# Tuning a minibinder against a bacterial proline-tRNA ligase domain

Our target was a bacterial protein containing a proline-tRNA ligase class II C-terminal domain.

Target sequence: MLASIQKALYERALNFRTRNTSDPRNYEEFKSCVEKGFAYSFWCGSAECEKNIKEETKATLRNIPLDQPSEKGNCIYCGRAADKRAYFARAY

Starting binder: GGMSKEELIDYLMYIVENMSMEEFVKDKDSLLDFLYNKLKSFLGDDNKILEEKFKEFKKIALDMAEAYKNGYKISHSDFILLFDWFLMQIFN

Predicted starting complex, target first:
Amino acid sequence: MLASIQKALYERALNFRTRNTSDPRNYEEFKSCVEKGFAYSFWCGSAECEKNIKEETKATLRNIPLDQPSEKGNCIYCGRAADKRAYFARAY
Amino acid sequence: GGMSKEELIDYLMYIVENMSMEEFVKDKDSLLDFLYNKLKSFLGDDNKILEEKFKEFKKIALDMAEAYKNGYKISHSDFILLFDWFLMQIFN
């Protein structure tokens, strides 16, 4: 009973993130996602990719969580290997 | 002159980014009052969007504090994302 209530409070606390965050599979989807909320996407760490994303979509890198998943992927912009996921969103 | 929108946002984000989850949980009421009063001062006393969205933000922030105290994995990044999302709602 108590553990179930505590878990429900936890899930409620993160519901805003779930509702407003997308995991786009490619840059075209990424562009759509950042018009509506956060895109949680792989990034190669390149300032050039970050700059190009900002110029093309107005989205900026908002947060790189310290707790990174072990999975690897490809940078949402350039396709190079990436091991960091970051949150992107358009400016206010 | 007074503080611009961008300067206010940078200032509030700096405060939130430099606060640990432990500090947030300890000082949550004072922090939330401070954030509200700064935004109210900038946006005006009768801003219905601010009132509605801050109420929602505060509720979720308190849920995060409770979940953190209960041992659930709530990170500083989660709170930063919450505040960022809230700012997007009132300045979009």
């Amino acid at each position: 009973m108590l553990a179930s209530i505590q878990k429900a409070l936890y899930e409620r606390a993160l519901n805003f993130r779930t509702r407003n965050t997308s995991d786009p599979r490619n840059y075209e989807e990424f562009k759509s996602c950042v018009e509506k909320g956060f895109a949680y996407s792989f990034w190669c760490g390149s300032a050039e990719c970050e700059k190009n994303i900002k110029e093309e979509t107005k989205a900026t890198l908002r947060n790189i969580p310290l707790d990174q998943p072990s999975e690897k992927g490809n940078c949402i912009y350039c396709g190079r290997a990436a091991d960091k996921r970051a949150y992107f969103a358009r400016a206010y | 002159g007074g503080m611009s929108k961008e300067e206010l946002i940078d200032y509030l984000m700096y405060i939130v980014e430099n606060m640990s989850m432990e500090e947030f949980v300890k000082d949550k009421d004072s922090l939330l009052d401070f954030l509200y009063n700064k935004l109210k001062s900038f946006l005006g006393d009768d801003n219905k969007i601010l009132e509605e969205k801050f109420k929602e933000f505060k509720k979720i922030a308190l849920d995060m504090a409770e979940a953190y105290k209960n041992g659930y994995k709530i990170s500083h990044s989660d709170f930063i994302l919450l505040f960022d999302w809230f700012l997007m709602q009132i300045f979009n």

Every structure and outcome here was computed, and none was confirmed by experiment.

## Mutant 1

We began with isoleucine in place of the binder's Glu66, glutamine in place of Met88 and valine in place of Phe91. Met88 had rested against target Phe38, Ala89 and Tyr92, while Glu66 grazed target Leu9 and Phe91 grazed Tyr92.

The mutant roughly matched the start in silico and was set aside. Gln88 kept only Tyr92, which Val91 now also leaned on, so a loss and a gain may have cancelled.

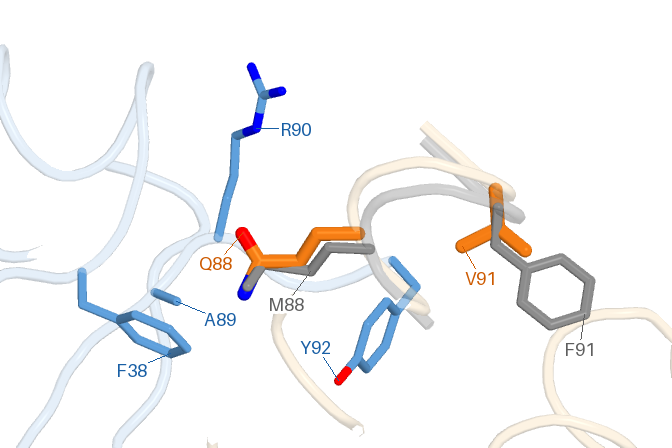
Glutamine in place of Met88 and valine in place of Phe91 (old gray, new orange), with target Phe38, Ala89, Arg90 and Tyr92 in blue. Throughout, dashed lines are the polar contacts of just the one model drawn; the text counts only contacts that most of the models share.

## Mutant 2

Next came phenylalanine in place of Ile9, which touched target Tyr92, and asparagine in place of Asp78, which touched target Leu14 and formed a salt bridge with Arg17.

This mutant was predicted to bind far more weakly and had no reliable bound structure. Asparagine lacks aspartate's charge, so losing the bridge was one plausible cause.

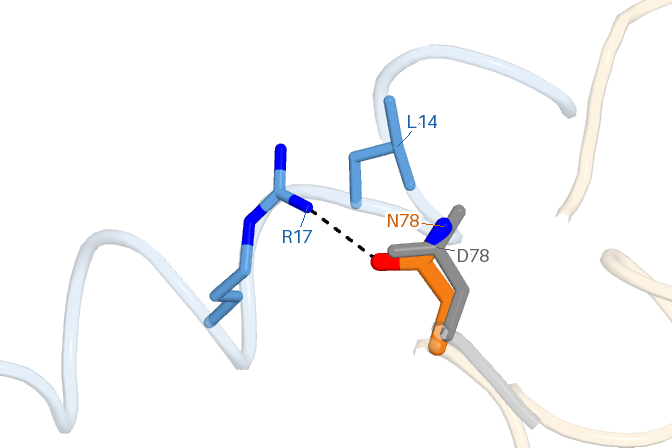
Asparagine in place of Asp78, with target Leu14 and Arg17.

## Mutant 3

Here we had serine in place of Asp63 and lysine in place of Tyr72. Asp63 had paired with target Arg12 and touched Ala13. Tyr72, in a binder loop, had covered target Gln6, Lys7 and Tyr10 and hydrogen-bonded to Lys7's backbone.

The pair underperformed in silico. Ser63 touched target Leu9 and Ala13 without a salt bridge, and Lys72 kept only Tyr10. Either loss could have mattered.

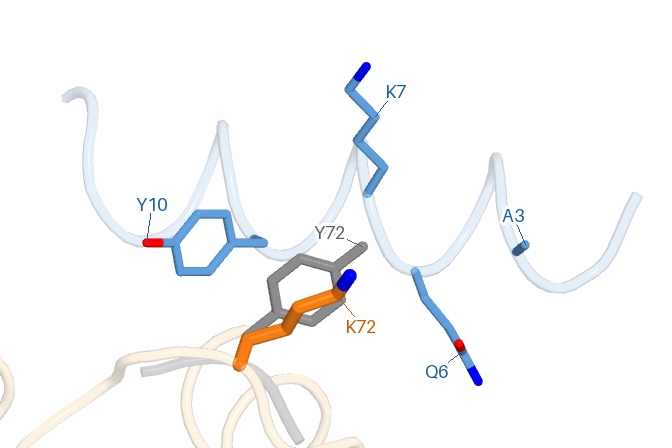
Lysine in place of Tyr72, with target Gln6, Lys7 and Tyr10.

## Mutant 4

This mutant carried methionine in place of Ile74, a loop residue lying on target Tyr10 and Leu14, and proline in place of Asp78, the partner of target Arg17.

It underperformed badly in silico and could not be placed reliably. Proline removed the charge and may also have distorted the binder's fourth helix.

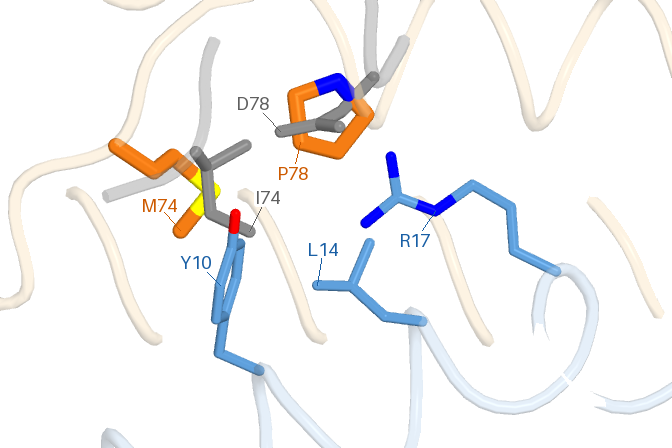
Methionine in place of Ile74 and proline in place of Asp78, with target Tyr10, Leu14 and Arg17.

## Mutant 5

What about lysine in place of Ile74, on target Tyr10 and Leu14, with glutamine in place of Phe91, which brushed target Tyr92?

Predicted binding was far weaker, and the arrangement uncertain. A charge probably sat poorly on the hydrophobic patch that isoleucine had covered.

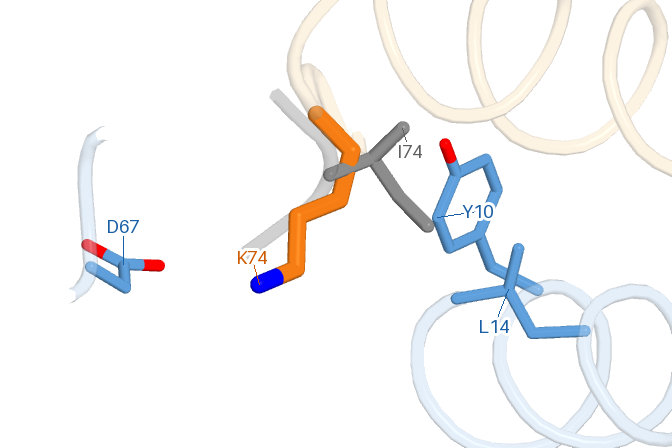
Lysine in place of Ile74, with target Tyr10, Leu14 and Asp67.

## Mutant 6

Lysine in place of Tyr72 returned, with alanine in place of Leu82 and tyrosine in place of Trp85. Tyr72 had covered target Gln6, Lys7 and Tyr10. The others shared target Phe16, and Trp85 also reached Asn20 and Phe38.

Together they underperformed greatly in silico, leaving no dependable contacts to inspect. Altering the loop and fourth helix at once may have cost too much packing.

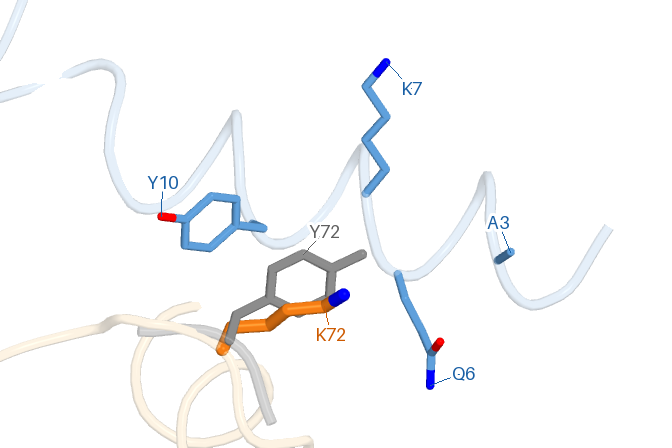
Lysine in place of Tyr72, with target Gln6, Lys7 and Tyr10.

## Mutant 7

Then came phenylalanine in place of Met64, which lay against target Phe16, and arginine in place of Asp78, which bridged to target Arg17.

The mutant was predicted to bind much more weakly, with no trustworthy complex. The two arginines likely repelled each other, although Asp78 was never changed alone.

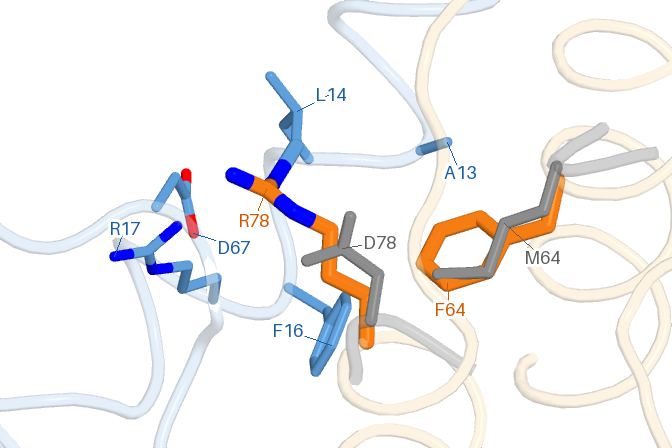
Phenylalanine in place of Met64 and arginine in place of Asp78, with target Phe16 and Arg17.

## Mutant 8

The binder's third helix received phenylalanine in place of Ile60, which touched target Ala13 and Phe16, and histidine in place of Asp63, the partner of target Arg12.

In silico it underperformed severely, and its position was unresolved. Crowding by the rings or loss of the salt bridge could have been responsible. The start remained the best design so far.

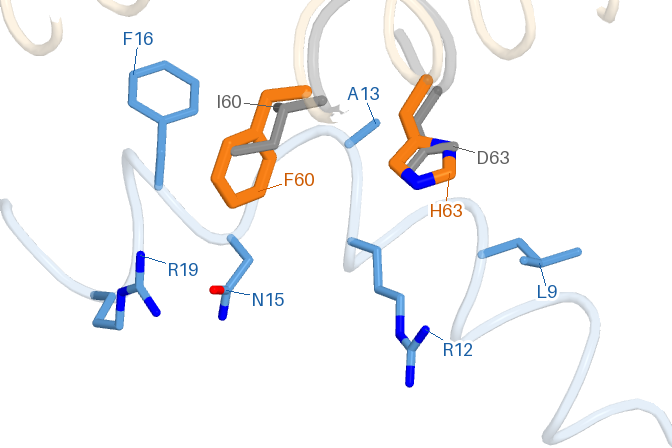
Phenylalanine in place of Ile60 and histidine in place of Asp63, with target Arg12, Ala13 and Phe16.

## Mutant 9

This time we had serine in place of Tyr14, lysine in place of Tyr36 and alanine in place of Leu82. The tyrosines, in the binder's first two helices, had no steady target partners, while Leu82 touched target Phe16.

The mutant outperformed the start in silico and became the best design so far. Ala82 still reached Phe16, Ser14 and Lys36 made no lasting contact, and binder Asn70 gained a hydrogen bond to target Gln6. These contacts did not reveal which substitution helped.

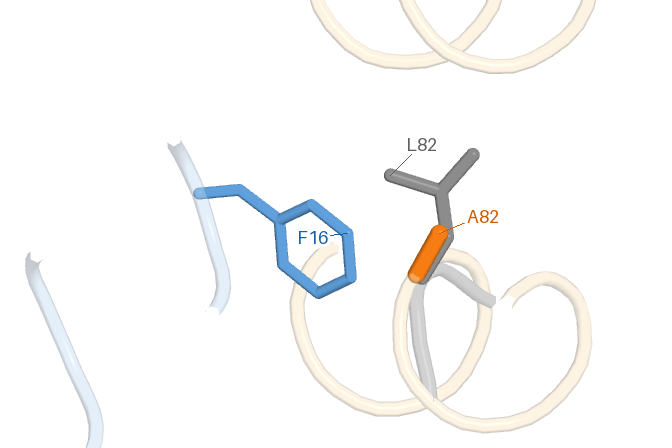
Alanine in place of Leu82, with target Phe16.

## Mutant 10

Onto that design went arginine in place of Lys5, aspartate in place of Asn70 and isoleucine in place of Ala82. Their respective target partners had been the Tyr92 backbone, Gln6 and Phe16.

Predicted binding was much weaker. Yet all those interactions survived, so the contacts did not explain the drop.

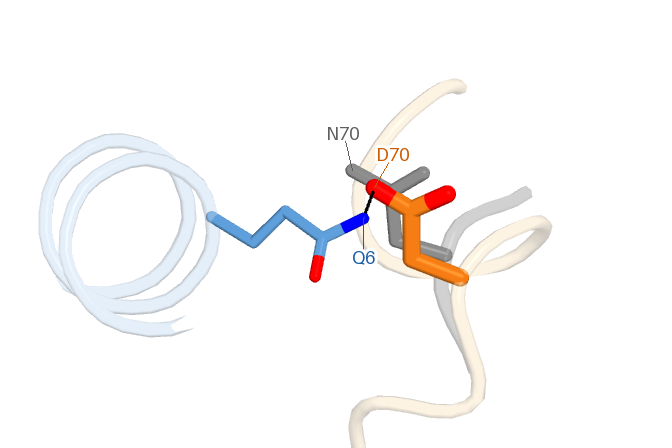
Aspartate in place of Asn70, with target Gln6.

## Mutant 11

Next we had tyrosine in place of both Lys73 and Asp84. Lys73 had paired with target Asp67. Asp84 had bridged to target Arg62, touched Phe38 and hydrogen-bonded to Tyr92.

This mutant underperformed by a wide margin in silico and yielded no credible complex. Neutral tyrosines could preserve neither salt bridge, and the more connected Asp84 was perhaps the greater loss.

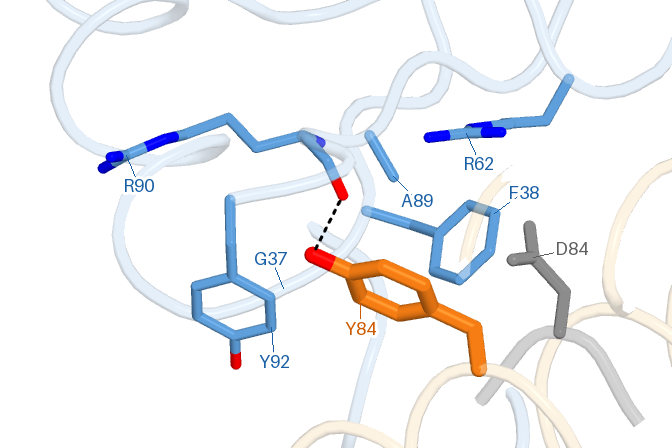
Tyrosine in place of Asp84, with target Phe38, Arg62 and Tyr92.

## Mutant 12

Lysine in place of Glu17, which had no steady target partner, came with proline in place of Lys73, which bridged to target Asp67.

Predicted to bind more tightly, this became the best design so far. Pro73 traded the bridge for packing against target Tyr10, binder Lys17 grazed target Arg62, and the third helix reached target Leu9. Proline may have steadied the loop, though its effect was not isolated.

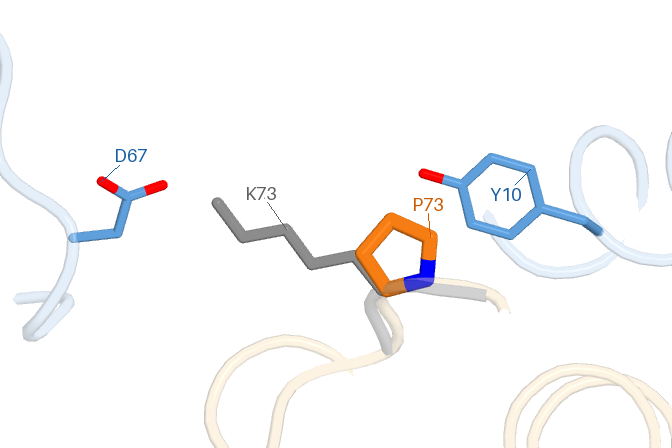
Proline in place of Lys73, with target Tyr10 and Asp67.

## Mutant 13

Here the substitutions were leucine in place of Ile74, on target Tyr10 and Leu14, and glutamine in place of Leu81, among target Phe16, Phe38 and Tyr87.

They underperformed in silico. Leu74 lost Leu14, while Gln81 kept its aromatic neighbors and hydrogen-bonded to target Thr21. That bond perhaps failed to repay the cost of burying a polar amide.

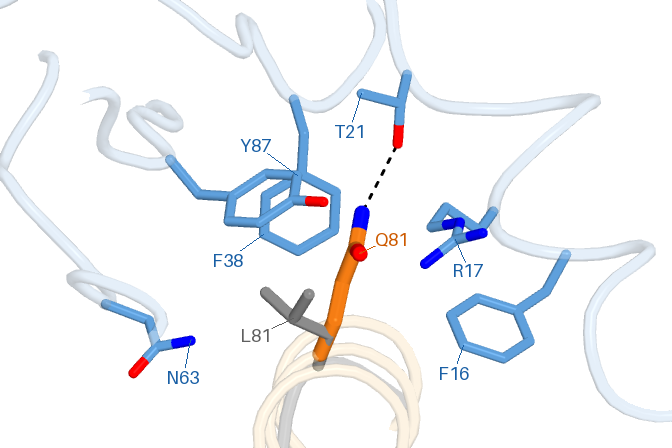
Glutamine in place of Leu81, with target Phe16, Thr21, Phe38 and Tyr87.

## Mutant 14

Around the loop came glutamine in place of Asn70, lysine in place of Tyr72 and arginine in place of Pro73. Between them, the old residues had covered target Gln6, Lys7 and Tyr10.

The mutant was predicted to bind far more weakly. Gln70 shifted to target Met1, Lys72 lost target Lys7, and binder Ala67 left Tyr10. Notice that Arg73 restored the bridge to target Asp67, which apparently could not offset the disturbed packing.

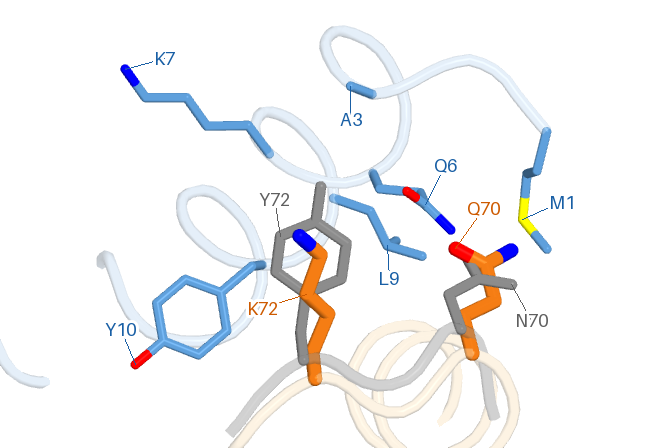
Glutamine in place of Asn70 and lysine in place of Tyr72, with target Met1, Gln6, Lys7 and Tyr10.

## Mutant 15

Then we had threonine in place of Ile9, against target Tyr92, and valine in place of Asn70, against target Gln6.

The result underperformed in silico. Both contacts persisted and binder Phe91 joined in on Tyr92, so the cause remained unclear.

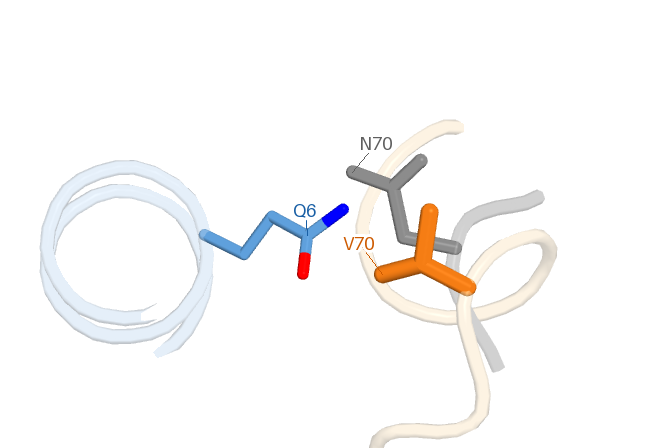
Valine in place of Asn70, with target Gln6.

## Mutant 16

The fourth helix received valine in place of Ser77, which hydrogen-bonded to target Asn63, and tyrosine in place of Trp85, which touched target Phe16, Asn20 and Phe38.

This mutant outperformed the best design so far in silico and was kept. Val77 gave up the hydrogen bond and nestled against target Arg17, Pro65 and Tyr87, while Tyr85 retained tryptophan's partners. Binder Lys17 also bonded to the backbone of target Arg62. Added packing plausibly helped, but neither substitution was tested alone.

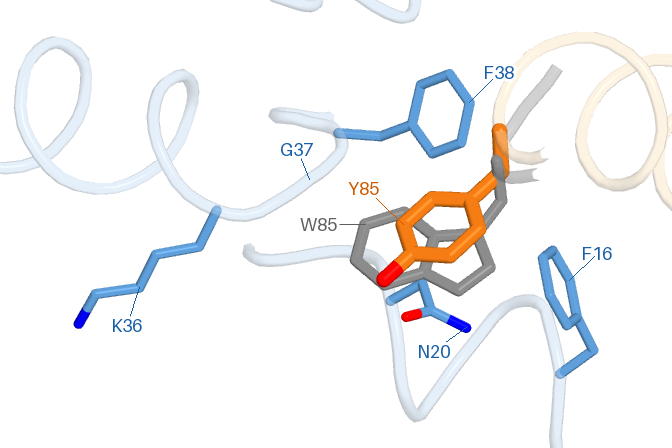
Tyrosine in place of Trp85, with target Phe16, Asn20 and Phe38.

## What the predictions favored

Mutant 16 was the overall best, predicted to bind far more tightly than the start. It carried forward Ser14, Lys17, Lys36, Pro73, Val77, Ala82 and Tyr85.

Final binder: GGMSKEELIDYLMSIVKNMSMEEFVKDKDSLLDFLKNKLKSFLGDDNKILEEKFKEFKKIALDMAEAYKNGYPISHVDFILAFDYFLMQIFN

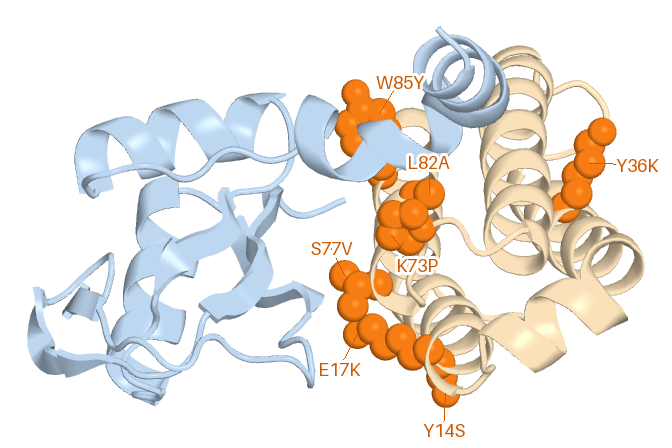
The final complex, with the target pale blue, the binder pale orange and changed side chains as orange spheres.

So what did this target want? The predictions favored hydrophobic side chains along the fourth helix: Val77, Leu81 and Met88, with an aromatic at 85, over target Phe16, Phe38, Tyr87 and Tyr92. Alanine sufficed at 82. In the loop, they favored aromatic Tyr72, rigid Pro73 and branched Ile74 around target Tyr10 and Leu14. They also favored acids at binder 63, 78 and 84, facing target Arg12, Arg17 and Arg62 respectively.

Because substitutions always came in groups, each preference was an inference. Still, the predictions argued against removing those acids, putting lysine at 72 or 74, making 81 polar, or adding bulky rings at 60 and 64.